# Substitutions in a minibinder against a bacterial transglutaminase-like protein

The target is a bacterial transglutaminase-like domain-containing protein.

Target sequence: MIRLCSRFVVPRIRVYRVPHGSAGTLVTARMIARLIREGAKDFYVRQKAIQIFRGYGVLPKNRFGEVVALFDWVKKNIRYTRDIFRTELLHSARRMLELRAGDCDDMTILLGAMLMSTGHPVRLALAGFRPHKPHAYSHIYLEVNVRGGWLALDPTMPFSLGWAPPALWKRVCEVEKEEMKCSSETG

Starting minibinder: QRFSFSISPPIMKGLSPSERRELLAFMEESQAGAEEFDERFEEIAAEDGDDSDYEFEELFEKFAELFNQ

Here is the predicted structure of the unmutated complex.
């Protein structure tokens, strides 16, 4: 895998190639976190999130209902695909709203950006599944803070709020700060 | 043992009764699919072979595509 030069990244689309294994997962996580932060500052993304709340009839101050609405909307309105515009692309949240299709990383970017734009703290979880390869993270998913606890959200999977892959190794990484600090590894 | 989602106690404690009912109803609706995923996941994990990372990726992609429109 070759990392593509980010100097010429189009604002709506970021092109990258993923290194193997855990190094590639961390690179991908950093790119996802950056696109979440950028999307959270995009008025188009925030206004879409508010439109979604209105369409779901989410009442004022119903913070949990906001999380449910955004999660459900992304699952129902964004088609999962590996192949759209594809070899190595991450899409900005705005571009995902325009395309209405993307892979798991793209859907995570959109959901995270809409949550963060509406005041819901988010973080990334890196999951490893190999019993004999500690710290070999191969999957990334989103968590949202609800009432002081972290609720797993994977909008690509056909499962509810709170489902997370059964990771043997997990690391959580901040999204809100430009320096993405990650927790100590746990197993 | 029954498969069930792990919901942290702080989340459950912070939710209203109606919010808890809603979350639990969502989880129940997904339970059969999540149990199937976990079963296939455990098969791959038990093998722990050279191809396991690829097999995990294929498992995720299979389930992500299964419920597309």
């Amino acid at each position: 895998m070759i990392r593509l030069c980010s100097r010429f990244v189009v604002p709506r689309i970021r092109v990258y190639r993923v290194p193997h294994g855990s190094a590639g997962t961390l690179v991908t996580a950093r790119m996802i976190a950056r696109l979440i932060r950028e999307g959270a500052k995009d008025f188009y993304v925030r206004q879409k999130a508010i439109q979604i709340f209105r369409g779901y009839g989410v009442l004022p101050k119903n913070r949990f209902g906001e999380v449910v609405a955004l999660f459900d909307w992304v699952k129902k309105n964004i088609r999962y695909t590996r192949d759209i515009f594809r070899t190595e692309l991450l899409h900005s949240a705005r571009r995902m709203l325009e395309l209405r299709a993307g892979d798991c990383d793209d859907m995570t970017i959109l959901l995270g950006a809409m949550l963060m734009s509406t005041g819901h703290p988010v973080r990334l979880a890196l999951a490893g599944f190999r019993p004999h390869k500690p710290h070999a993270y191969s999957h990334i998913y989103l968590e949202v803070n609800v009432r002081g606890g972290w609720l797993a959200l994977d909008p690509t999977m056909p499962f509810s709020l709170g489902w997370a892959p059964p990771a043997l190794w997990k690391r959580v990484c901040e999204v809100e700060k430009e320096e993405m600090k990650c927790s100590s590894e746990t197993g | 043992q029954r498969f069930s989602f792990s919901i942290s106690p702080p989340i459950m404690k912070g939710l209203s009764p109606s919010e808890r009912r809603e979350l639990l109803a969502f989880m129940e609706e997904s339970q059969a699919g999540a149990e199937e995923f976990d079963e296939r996941f455990e098969e791959i994990a038990a093998e722990d072979g050279d191809d396991s990372d690829y097999e995990f990726e294929e498992l995720f992609e299979k389930f992500a595509e299964l419920f597309n429109q």

All structures and outcomes here were computed, and none was checked by experiment.

## 1. S8F

S8F was predicted to bind more weakly than the starting design. Ser8, in a binder loop, had only grazed the target's Gly149 and Trp150, and phenylalanine found no lasting contact. The ring probably added exposed hydrophobic surface with nothing to bury it against.

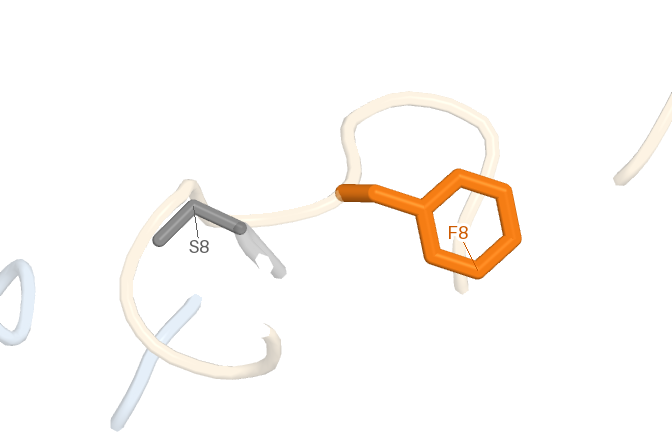
S8F with the old binder laid onto the new pose, the old side chain gray and the new orange; target residues, blue in close-ups, are too distant to appear. In every panel, a dashed line is a polar contact in that particular model; the description keeps to bonds found in a majority of the models.

## 2. E42L

With E42L, the modelled interface improved, and this mutant became the working design. Neither side chain at this helix 2 position touched the target consistently, so local contacts do not explain the gain. Elsewhere, the binder's Phe5 picked up a contact with target Gly162.

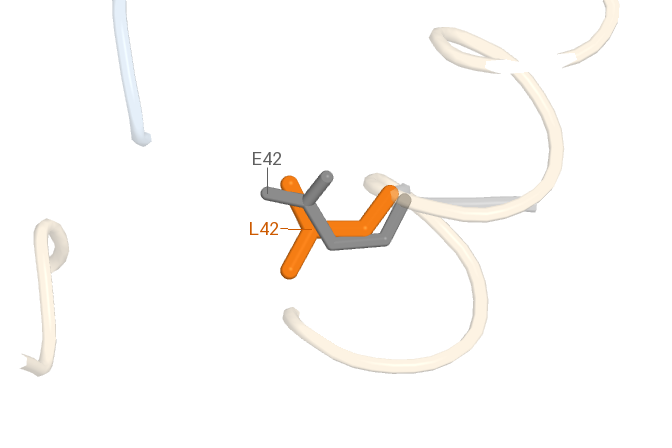
E42L, with no target residue near enough to draw.

## 3. G33L

G33L was predicted to bind more tightly and was carried forward. Gly33, in binder helix 2, had hardly reached the target's Phe159, whereas leucine rested against both Pro158 and Phe159. It probably covered open hydrophobic surface, and leucine also suits a helix better than glycine does.

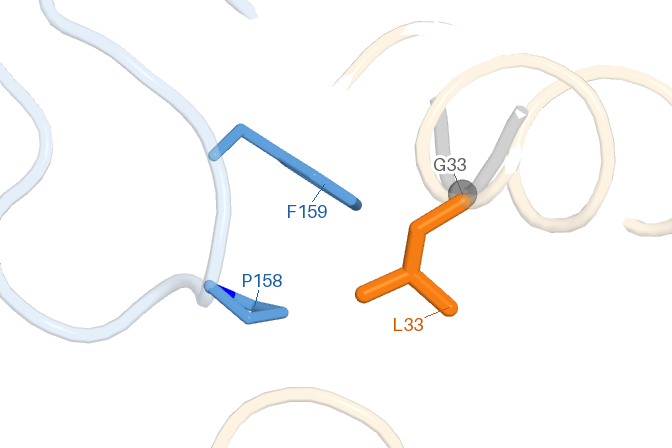
G33L with target Pro158 and Phe159.

## 4. A34Y

A34Y, one residue along, was computed to be unfavorable. Tyrosine kept alanine's contact with target Phe159, reached Trp163 and hydrogen-bonded to Ser160. However, the binder's Ser4 lost its hold on target Trp163 and Ala164, and binder Ile11 left target Val146. The ring may have crowded the binder's N-terminal segment.

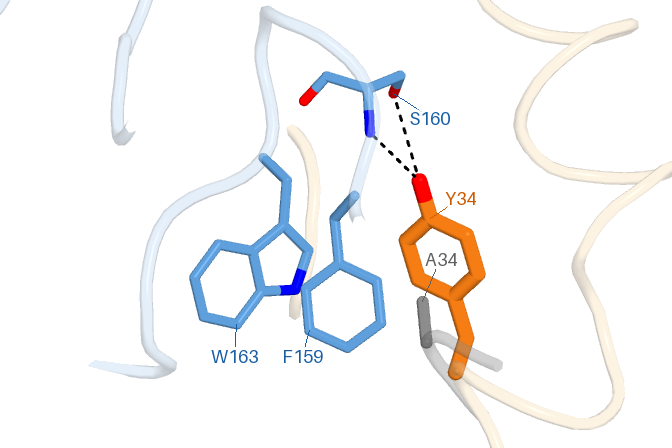
A34Y with target Phe159, Ser160 and Trp163.

## 5. E65K/N68Y

E65K/N68Y, in helix 3, was inferior by the score. Glu65 had touched target Tyr80 and formed a salt bridge with Arg82, and lysine did neither. Tyr68 preserved asparagine's contacts with target Arg79 and Tyr80, including the hydrogen bond to the latter's backbone. The lost charge pair is a plausible cause, though neither substitution was tested alone.

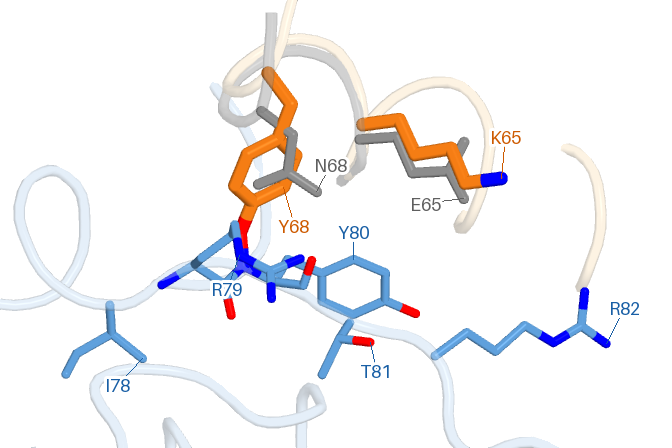
E65K/N68Y with target Ile78, Arg79, Tyr80, Thr81 and Arg82.

## 6. A64V

The modelled interface deteriorated sharply with A64V. Ala64, in helix 3, had nestled against target Tyr80 and Thr156, and valine also touched Met157. Although new contacts appeared elsewhere, binder Leu33 left target Pro158 and binder Asp48 lost its salt bridge to target Arg130. A branched side chain in this tight spot may have shifted the helices.

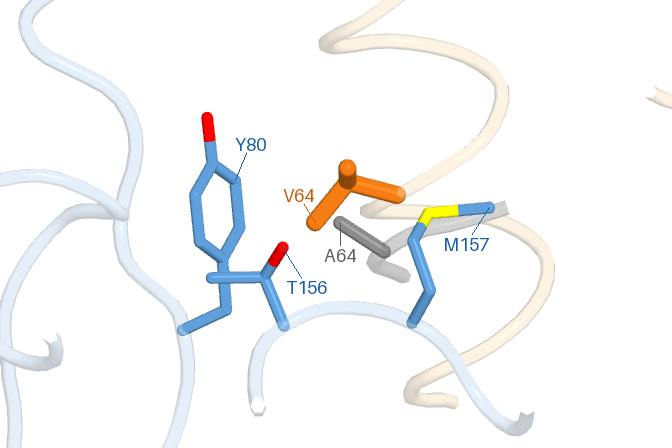
A64V with target Tyr80, Thr156 and Met157.

## 7. F37Y/L66F

F37Y/L66F was predicted to bind far more weakly. In helix 2, Tyr37 met the same target residues as phenylalanine: Met157, Phe159 and Trp163. In helix 3, Leu66 had brushed target Pro158, while Phe66 made no stable contact. Binder Phe60 also lost target Phe129. Burying a hydroxyl among hydrophobic groups may have been costly, but the two substitutions cannot be separated.

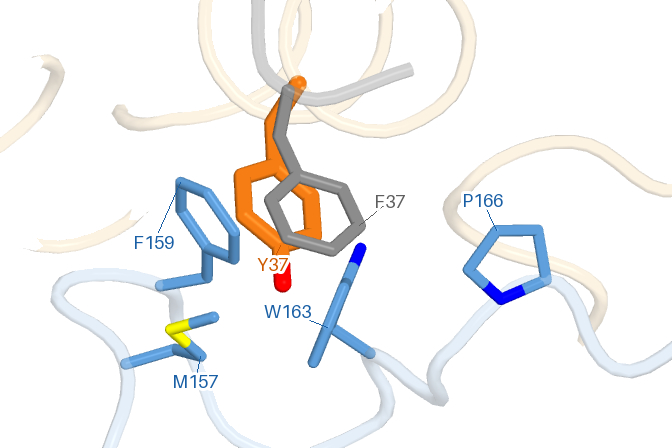
F37Y with target Met157, Phe159, Trp163 and Pro166.

## 8. I11M/G49E

I11M/G49E was expected to hurt binding. In helix 1, methionine kept isoleucine's contacts with target Val146, Gly149 and Leu151. In the loop before helix 3, Glu49 retained glycine's backbone hydrogen bond to target Arg130 without adding a salt bridge. These unchanged contacts leave the decline unexplained.

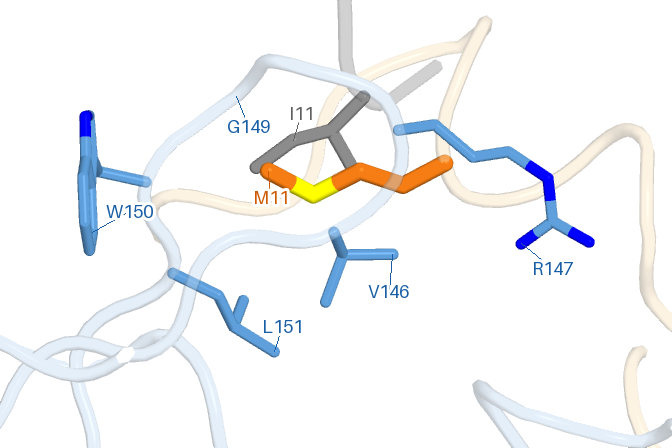
I11M with target Val146, Arg147, Gly149, Trp150 and Leu151.

## 9. S52Q/E61K

The helix 3 pair S52Q/E61K was computed to be unfavorable. Gln52 kept serine's contact with target Arg130 and added a hydrogen bond, though binder Gly49 lost its own bond to that arginine. Lys61 replaced a salt bridge to target Arg82 with two neighboring positive charges. Repulsion probably contributed, although the lysine was not tested by itself.

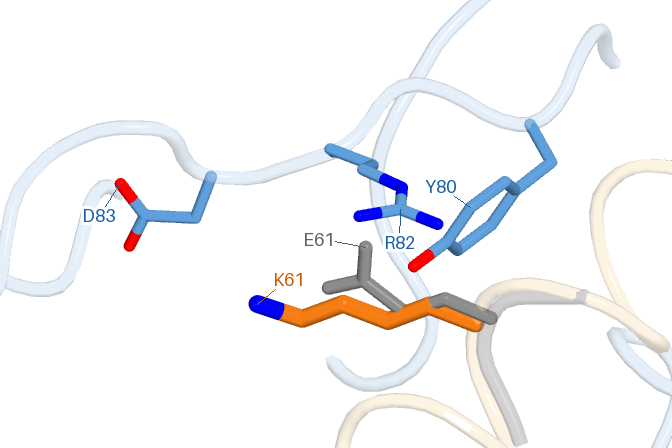
E61K with target Tyr80, Arg82 and Asp83.

## 10. F3E/F67A

F3E/F67A scored about level with the working design, which was retained. Near the binder's N-terminus, Glu3 lost phenylalanine's contact with target Pro166, and neighboring Ser4 let go of target Trp163 and Ala164. In helix 3, Ala67 gave up target Lys75 but still touched Met157 and Pro158. The substitutions may each have been neutral, or may have offset one another.

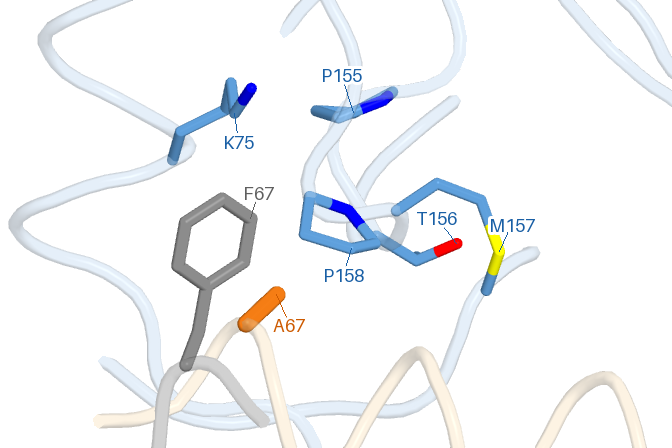
F67A with target Lys75, Pro155, Thr156, Met157 and Pro158.

## 11. F63Y

F63Y left predicted binding essentially unchanged and was not adopted. Both rings at this helix 3 position lay against target Met157, Pro158 and Phe159. The hydroxyl apparently had room but found no partner.

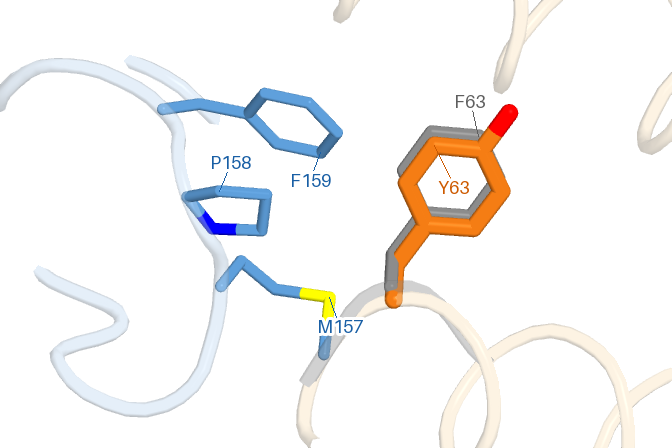
F63Y with target Met157, Pro158 and Phe159.

## 12. L23V/F60T

L23V/F60T was far inferior by the score, and the binder could not be placed reliably. Leu23, in helix 2, had leaned on target Leu161. Phe60, in helix 3, had sat among target Phe129, His139, Met157 and Pro165. Shrinking both probably removed too much hydrophobic packing, though their separate shares are unknown.

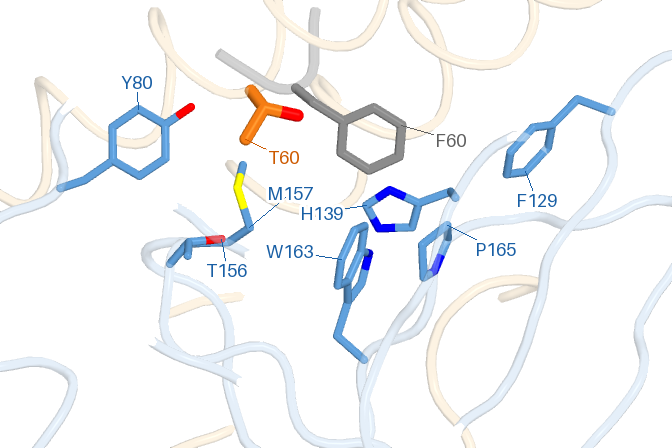
F60T with target Tyr80, Phe129, His139, Thr156, Met157, Trp163 and Pro165.

## 13. F60S

F60S alone was computed to be strongly unfavorable. Serine kept only target Met157, losing Phe129, His139 and Pro165, and the binder loop's contacts around target Arg130 rearranged. This suggests that the pocket needs a large hydrophobic occupant, consistent with the preceding threonine mutant.

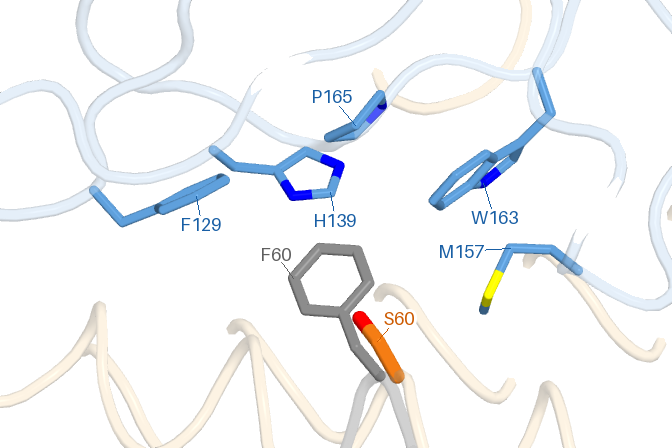
F60S with target Phe129, His139, Met157, Trp163 and Pro165.

## 14. F41K

F41K was expected to hurt binding severely, and its placement on the target was uncertain. Phe41, in helix 2, had rested against target Phe129 and Pro166. A charged, flexible lysine was probably a poor replacement for a ring on this nonpolar patch.

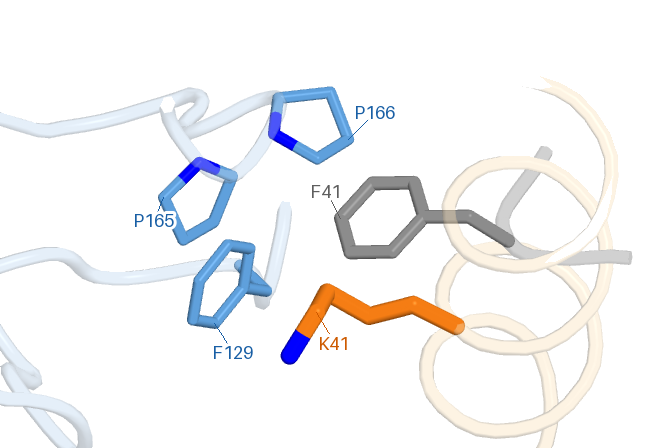
F41K with target Phe129, Pro165 and Pro166.

## 15. S30Y

With S30Y, the modelled interface deteriorated greatly and no dependable binding geometry emerged. Ser30, in helix 2, had fitted against target Phe159 while hydrogen-bonding to the backbone of Ser160. Tyrosine was probably too large for so close an approach.

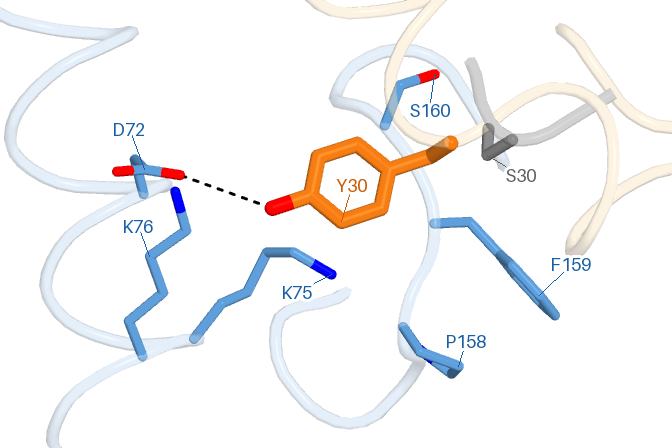
S30Y with target Asp72, Lys75, Lys76, Pro158, Phe159 and Ser160.

## 16. P10A/F67A

P10A/F67A was superior by the score and became the working design. In helix 1, Ala10 only skimmed target Arg147, Gly148 and Gly149, as proline had. Ala67 again kept target Met157 and Pro158 while losing Lys75. The contacts offer no explanation for the gain. F67A had made no net difference alongside F3E, but neither substitution here was tested alone, so the credit belongs to the pair.

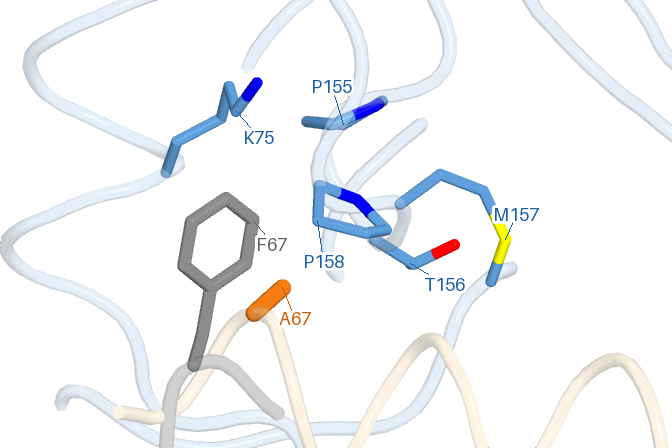
F67A with target Lys75, Pro155, Thr156, Met157 and Pro158.

## The final design

The best design combined P10A, G33L, E42L and F67A. It had a confidently modelled interface and was predicted to bind far more tightly than the starting design.

Final sequence: QRFSFSISPAIMKGLSPSERRELLAFMEESQALAEEFDERFLEIAAEDGDDSDYEFEELFEKFAELANQ

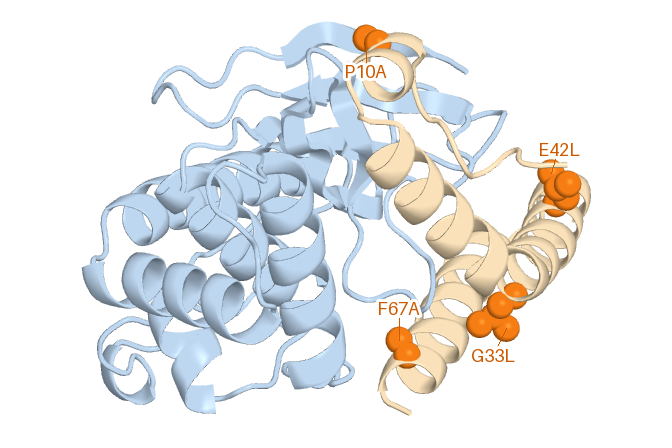
The final complex, with the target pale blue, the binder pale orange and side chains that differ from the start as orange spheres.

## What this target wants

The predictions favor hydrophobic coverage of the target's Met157, Pro158 and Phe159, and of the patch formed by Phe129, Pro165 and Pro166. On the binder, Phe41 and Phe60 had the clearest support as anchors, and Leu33 was better than glycine. Phe37 also lined this surface, while position 63 accepted phenylalanine or tyrosine and position 67 could be as small as alanine. Leu42 helped without steadily touching the target.

Where the binder approaches closely, the models prefer small side chains: Ser30, Ala34 and Ala64. They also appear to favor acidic binder residues, such as Asp48, Asp53 and Glu61, facing the target's Arg130 and Arg82, although that evidence came from modelled salt bridges and paired substitutions.

The predictions argue against shrinking or charging the aromatic anchors, adding bulk at the tight positions, and placing lysine near target Arg82. Extra local contacts were no guarantee of predicted improvement when others were lost across the interface.